The target is UPF0235 protein H2LOC_003170 from Methylocystaceae: MAEPQAAWIAESDGVALWLRLTPKGGRDALEGVEQLSDGRSVVKARVRAAPEDGRANAALVELVAKALDTSKSAVSVVGGHTSRVKKLFIAGDAARIVKALAARLTPENH

The starting binder is a nanobody (VHH): QVQLVETGGGLVQPGGSLRLSCTASGFTFSSYSMTWYRQAPGKQRELVAVITSSGRETNYTDSVRGRFTISRDNTKNMVYLQMNSLKPEDTAVYYCNVAGYASWGQGTQVTVSS

Modelled complex:
């Protein structure tokens, strides 16, 4: 049985979030939800920062924290540190975070 | 595989009510937050409401707060949207979805017109 591989999943103390990050992307932006060829849904993100020395990851954390109006300390990279597909965890009220993500990041029309 | 089927749409006069239903299958429904979105002609799809996996917490976009109620029944794998005090601007195709999932069903048409 194939479970949905959604871009975010509410947990008891926050929300897990999967993104595909483009470093050196000309701007810092969350660009919506896309479905990858393997069926996973991810948030498209880009940052100006280069990938070296964790700079792109740090920029991504700041971008997500700003987008969700929460502190950087509430947002952590918990997987994919050297991968373009990142897993973040956002600590806090899960329903508020899910609403904020869903409102800002409408899945792409195709 | 995820299957979501929306029903309950129709034509209704301003001030009227409708209840939308969403039947879910092919996944562990009770483990996921669920959403309703809507898309009016020529407009982008927008969030309407969200409900957590347990059903204990809900949230709404400002334009429907106080008029629409999202609920779920985890024993029947159903999500509902009770729509009261309907206005012409509520006219749209309504979609239920798993929160964060990038694939859509066909939705159900709601038309509010005198």

The site spans the target's N-terminal loop, the strand from Trp8 to Ala10, and a helix running from Ala94 toward the C-terminal tail. The binder's CDR1 and CDR3 meet the N-terminal stretch, while CDR2 and the framework lie against the helix. Numbering is sequential along each chain and follows no antibody scheme. All structures and binding outcomes here are computed, not measured.

## Round 1: Positions 26 and 52

Changing Gly26 to Leu and Thr52 to Leu is predicted to improve binding, and the variant becomes the current lead. In CDR2, Thr52 rests only against target Ala95, whereas leucine also reaches Ala10, Ala94 and Val98. A larger nonpolar side chain plausibly suits this hydrophobic patch between strand and helix. Leu26 in CDR1 only grazes target Glu3 and Pro4, though the two contributions cannot be separated.

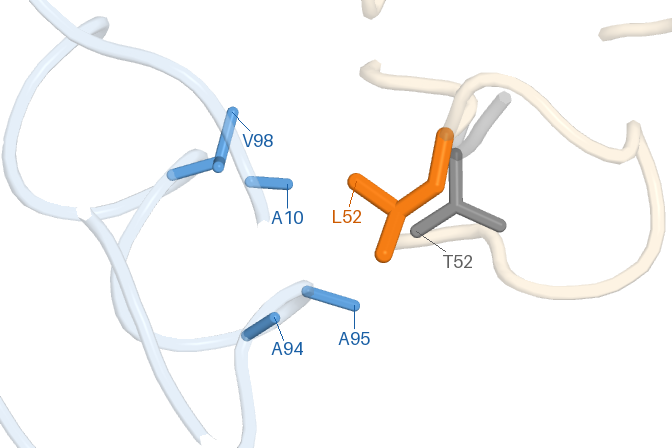
Thr52 to Leu beside target Ala10, Ala94, Ala95 and Val98, with the old side chain gray, the new one orange and target residues blue. Each close-up shows one of several predicted models, with close polar atoms joined by dashes; some don't hold up in repeat predictions, and the text doesn't count them.

## Round 2: Positions 52 and 103

With Leu52 to Val and Ser103 to Leu, the design scores far below the current lead. No reliable complex emerges. Valine may cover less of the hydrophobic patch, while the CDR3 substitution adds bulk where serine only brushes target Gln35.

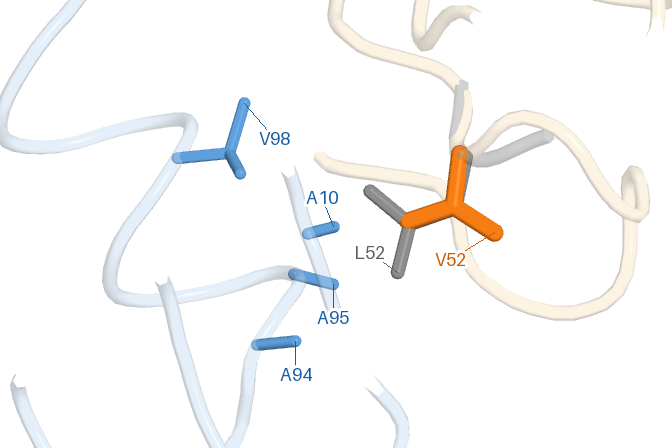
Leu52 to Val, overlaid on the earlier pose, with target Ala10, Ala94, Ala95 and Val98.

## Round 3: Positions 32 and 52

Tyr32 to Gly with Leu52 to Asp is expected to reduce affinity sharply. The binder cannot be placed with confidence. Glycine removes a CDR1 side chain that hydrogen-bonds to the target's Pro4 backbone and lies against its Ala6 and Ile9. Aspartate would put a charge on the hydrophobic patch, so both changes could be costly.

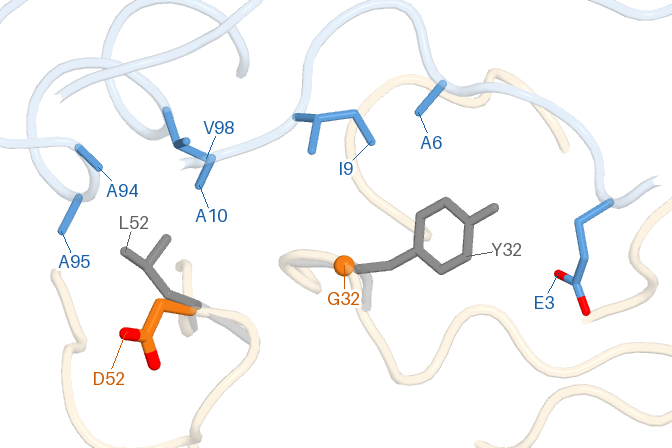
Leu52 to Asp and Tyr32 to Gly, overlaid on the earlier pose, near target Ala6, Ile9, Ala10 and Val98.

## Round 4: Positions 26 and 33

Leu26 to Lys and Ser33 to Phe, both in CDR1, are together predicted to be strongly deleterious. Serine barely reaches the hydrophobic patch, but Phe33 settles on target Ala10, Ala94 and Val98, exactly the contacts that the binder's Leu52 loses. The two side chains appear to compete for one surface. Lys26 only skims target Met1 and Ala2.

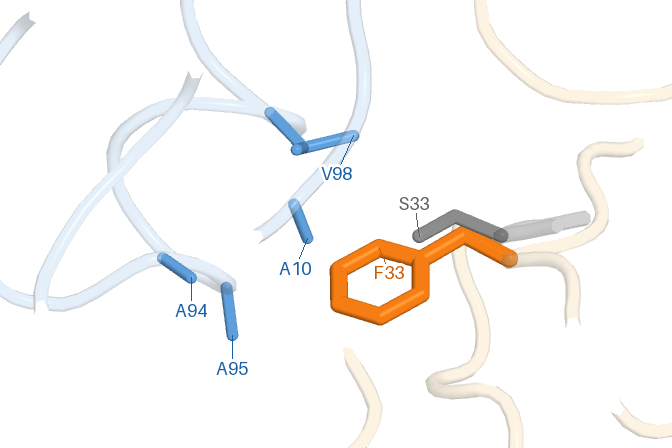
Ser33 to Phe with target Ala10, Ala94, Ala95 and Val98.

## Round 5: Positions 27 and 101

Phe27 to Tyr with Tyr101 to Lys is expected to enhance affinity, and both substitutions join the current lead. Tyr27 in CDR1 keeps the packing and backbone hydrogen bond with target Glu3 and adds contact with Met1. In CDR3, Lys101 trades tyrosine's packing against target Pro4 for a hydrogen bond to that residue's backbone and contact with Ala6. A better hold on the N-terminal loop may outweigh the contacts that the binder's Ala102 loses with target Val33, Glu34 and Gln35.

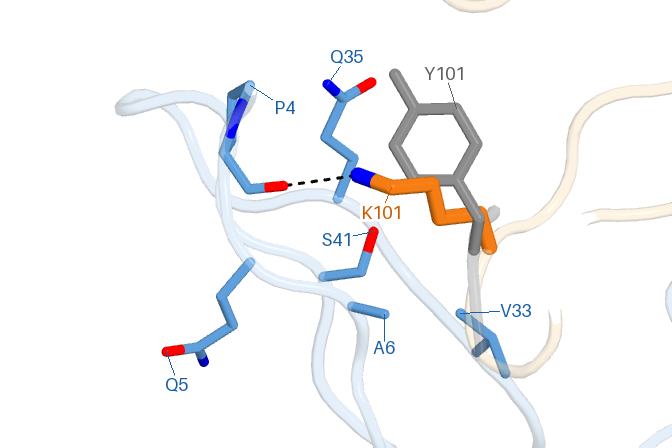
Tyr101 to Lys near target Pro4, Gln5 and Ala6.

## Round 6: Positions 26 and 59

The pairing of Leu26 to Asn and Asn59 to Arg is predicted to be very harmful. Arg59 in CDR2 retains contact with target Ala95 and Lys99 and adds a salt bridge to Asp93. However, Asn26 gives up leucine's packing against target Glu3, and the binder's Tyr27 and Tyr32 lose their hydrogen bonds to the N-terminal loop. The new charge pair apparently cannot offset a loosened CDR1.

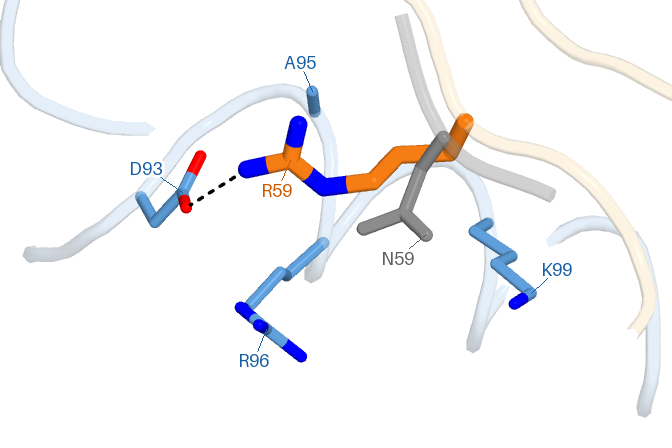
Asn59 to Arg with target Asp93, Ala95, Arg96 and Lys99.

## Round 7: Positions 26 and 99

A variant carrying Leu26 to His and Ala99 to Ile scores far below the current lead. It yields no dependable binding geometry. Ala99 in CDR3 sits against target Trp8, where branched isoleucine may not fit, and histidine may not reproduce leucine's contact with target Glu3.

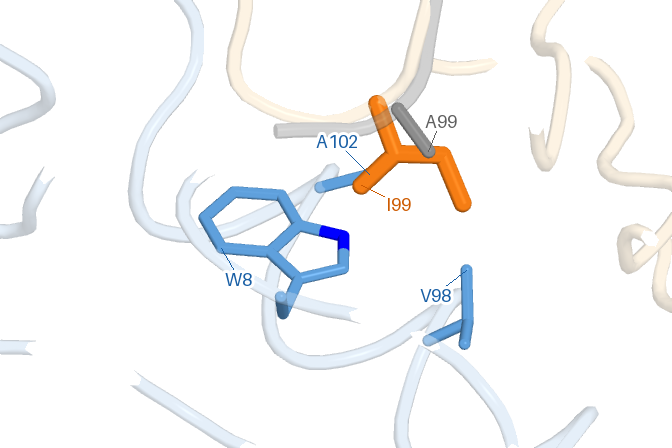
Ala99 to Ile, overlaid on the earlier pose, with target Trp8, Val98 and Ala102.

## Round 8: Positions 26 and 52

Leu26 to Tyr plus Leu52 to Met is predicted to impair binding. Methionine keeps the helix contacts but misses target Ala10, suggesting that shape matters here as well as hydrophobicity. Tyr26 lies against target Pro4 instead of Glu3, and neighboring CDR1 contacts rearrange.

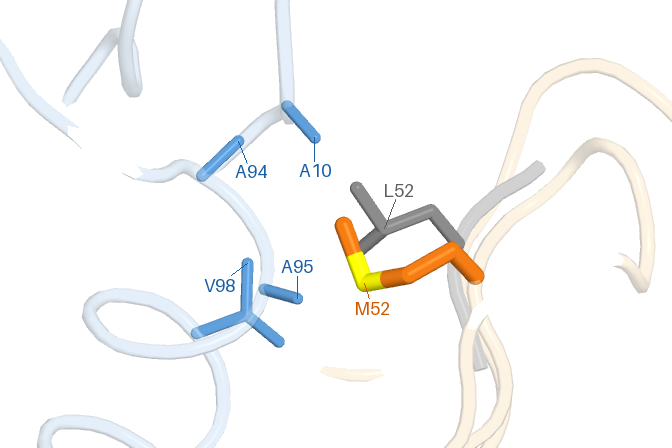
Leu52 to Met with target Ala10, Ala94, Ala95 and Val98.

## Round 9: Positions 52 and 100

Changing Leu52 to Val and Gly100 to Leu is expected to reduce affinity. The shorter valine no longer reaches target Val98. In CDR3, Leu100 touches target Pro4 and Ala6, but glycine's main-chain hydrogen bond with target Ala7 disappears, as do the loop contacts of the binder's Lys101. The added side chain seems to displace its neighbor.

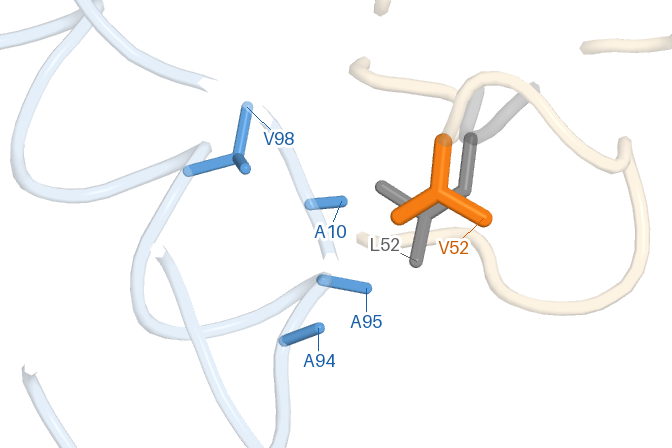
Leu52 to Val with target Ala10, Ala94, Ala95 and Val98.

## Round 10: Positions 27 and 33

Tyr27 to Phe with Ser33 to Ala is predicted to be neutral, and the current lead stays. Phe27 still rests on target Glu3, although the backbone hydrogen bond and the contact with target Met1 are gone. Ala33, like serine, hardly touches the target and is presumably small enough to leave the binder's Leu52 undisturbed.

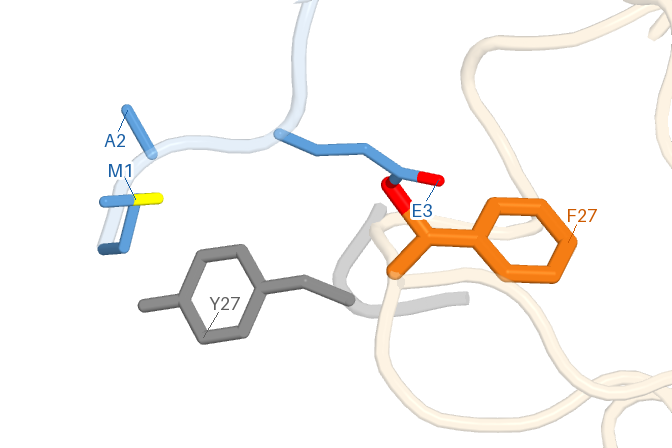
Tyr27 to Phe with target Met1, Ala2 and Glu3.

## Round 11: Positions 99 and 100

Together, Ala99 to Ile and Gly100 to Ile are predicted to impair binding severely. No trustworthy pose is found. In the current lead these residues lie against target Trp8 and Ala7, and two branched side chains probably prevent such a close approach.

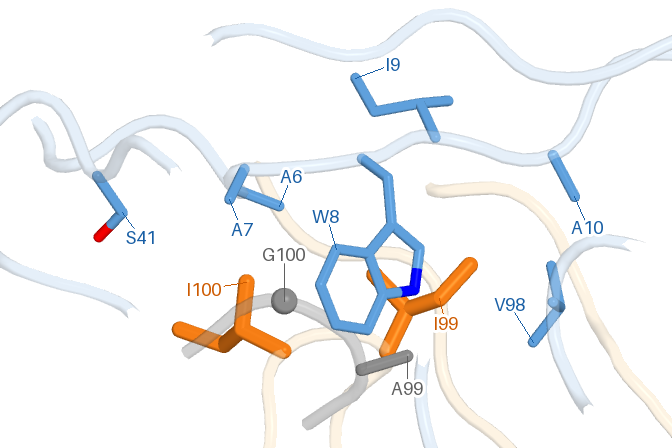
Ala99 to Ile and Gly100 to Ile near target Ala6, Ala7, Trp8 and Ile9.

## Round 12: Positions 99 and 102

Ala99 to Gly combined with Ala102 to Gly is predicted to be highly deleterious. Neither glycine holds a steady contact, so CDR3 loses its packing against target Trp8 and its light touch on Val33 and Pro107. The extra glycines may also make the loop too flexible.

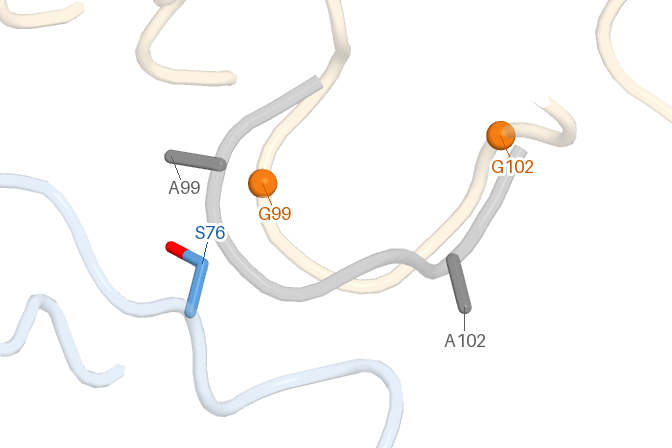
Ala99 to Gly and Ala102 to Gly, with the old binder overlaid on the new pose and target Ser76 drawn.

## Round 13: Positions 31 and 57

With Ser31 to Trp in CDR1 and Glu57 to Phe in CDR2, the design scores below the current lead. Before and after, position 31 only grazes target Ile9, and position 57 target Ala95. The contacts do not explain the decline.

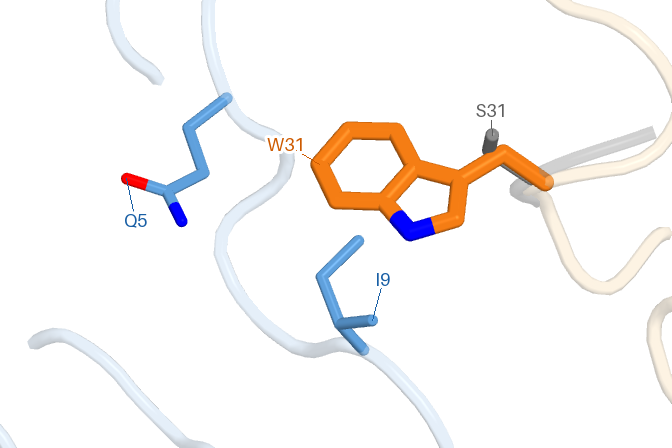
Ser31 to Trp with target Gln5 and Ile9.

## Round 14: Positions 27 and 101

Tyr27 to Phe with Lys101 to Leu is predicted to be harmless but brings no gain, so neither is kept. Phe27 preserves both interactions with target Glu3. Leu101 lacks lysine's hydrogen bond but lies against target Pro4 and Ala6, which suggests that a positive charge is not essential here.

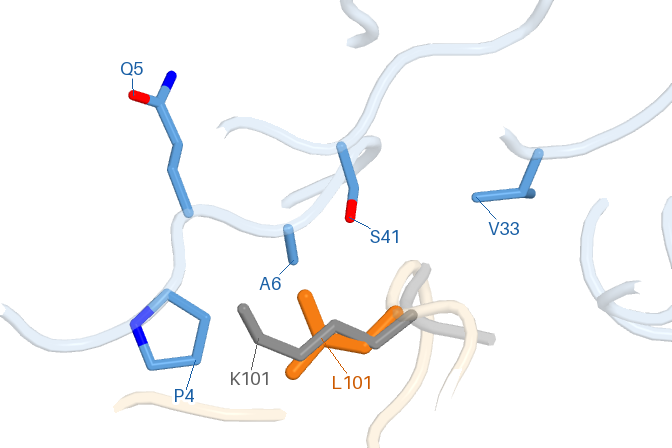
Lys101 to Leu near target Pro4, Gln5 and Ala6.

## Round 15: Positions 27 and 52

Pairing Tyr27 to Phe with Leu52 to Ala is expected to reduce affinity greatly. The binder's placement becomes uncertain. Since Phe27 is tolerated in rounds 10 and 14, the likelier cause is alanine, which seems too short to span the hydrophobic patch.

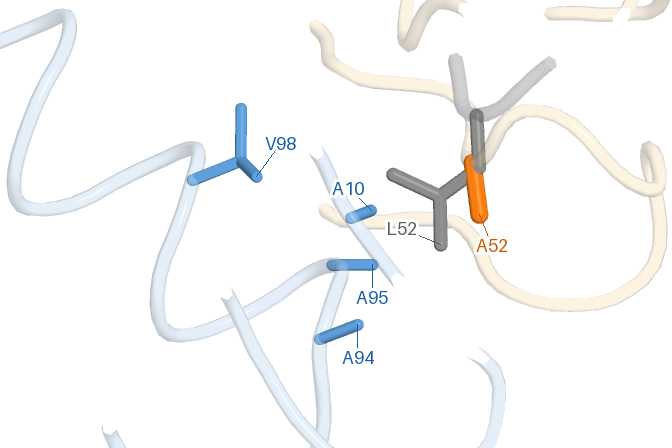
Leu52 to Ala with target Ala10, Ala94, Ala95 and Val98.

## Round 16: Positions 28 and 50

Thr28 to Arg plus Val50 to Tyr is predicted to be very harmful. There is no reliable complex to inspect. Val50 in CDR2 fits against target Val98 and Lys99, where tyrosine may be too large. Arginine could also disturb the backbone hydrogen bond from position 28 to target Glu3.

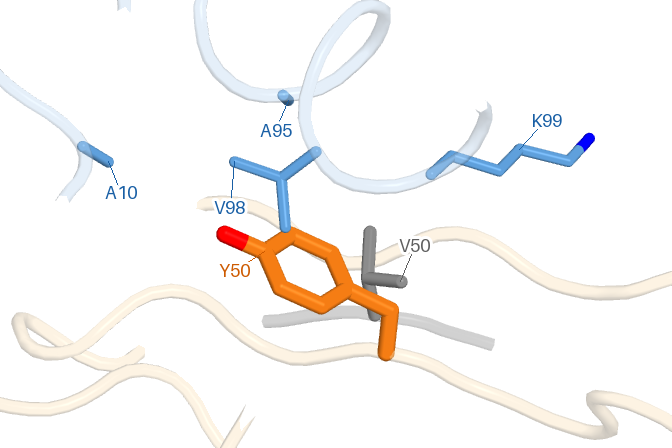
Val50 to Tyr with target Ala10, Ala95, Val98 and Lys99.

## Round 17: Positions 26 and 102

The variant with Leu26 to Gly and Ala102 to Gly scores far below the current lead. It settles into no convincing pose. The substitutions remove side chains that meet target Glu3 and, lightly, Val33 and Pro107, and they may loosen both CDR1 and CDR3.

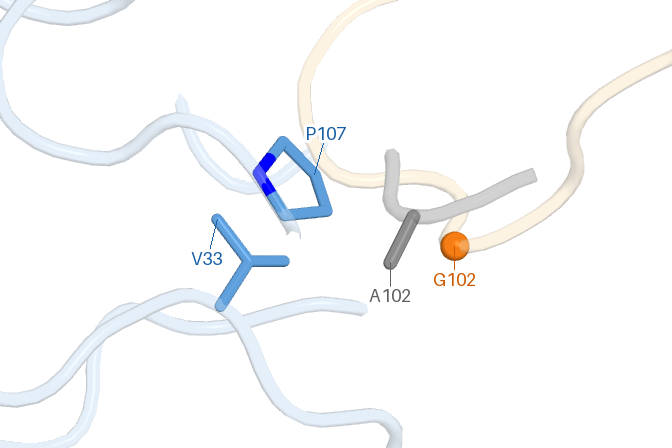
Ala102 to Gly, overlaid on the earlier pose, with target Val33 and Pro107.

## The best design

The lead from round 5 is the best overall: QVQLVETGGGLVQPGGSLRLSCTASLYTFSSYSMTWYRQAPGKQRELVAVILSSGRETNYTDSVRGRFTISRDNTKNMVYLQMNSLKPEDTAVYYCNVAGKASWGQGTQVTVSS

It carries Gly26 to Leu, Phe27 to Tyr, Thr52 to Leu and Tyr101 to Lys. It scores far above the starting nanobody, and its interface is predicted with moderate confidence.

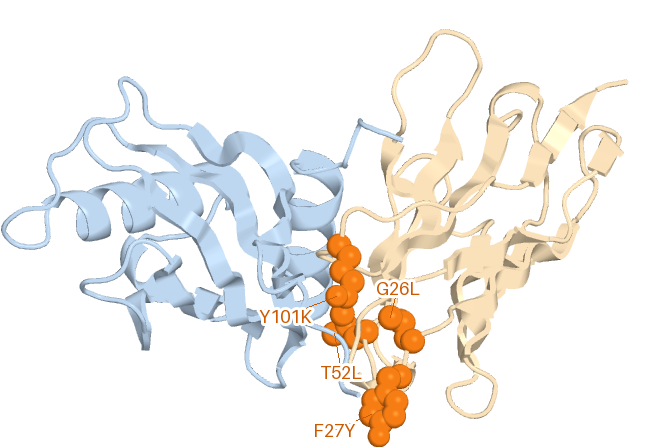
The whole final complex, with the target pale blue, the binder pale orange and side chains that differ from the start as orange spheres.

## What this target wants

Because substitutions come in pairs, preferences at single positions are inferences. At the target's hydrophobic patch, the predictions favor leucine at binder position 52, flanked by compact Val50 and a small residue at 33. Framework residues Tyr37, Leu47, Tyr60 and Trp104, none of them varied, extend the interface along the helix and tail.

Along the target's N-terminal stretch, the predictions favor a binder with Leu26, an aromatic ring at 27, and Tyr32, with the backbone of 27 and 28 hydrogen-bonding to target Glu3. CDR3 fares best with alanine at 99 and 102, glycine at 100, and lysine or leucine at 101.

The predictions argue against shortening or charging position 52, adding bulk at 33, 50, 99 or 100, and replacing the CDR3 alanines with glycine. Large aromatics at the rim, or a new salt bridge accompanied by lost loop contacts, bring no predicted benefit.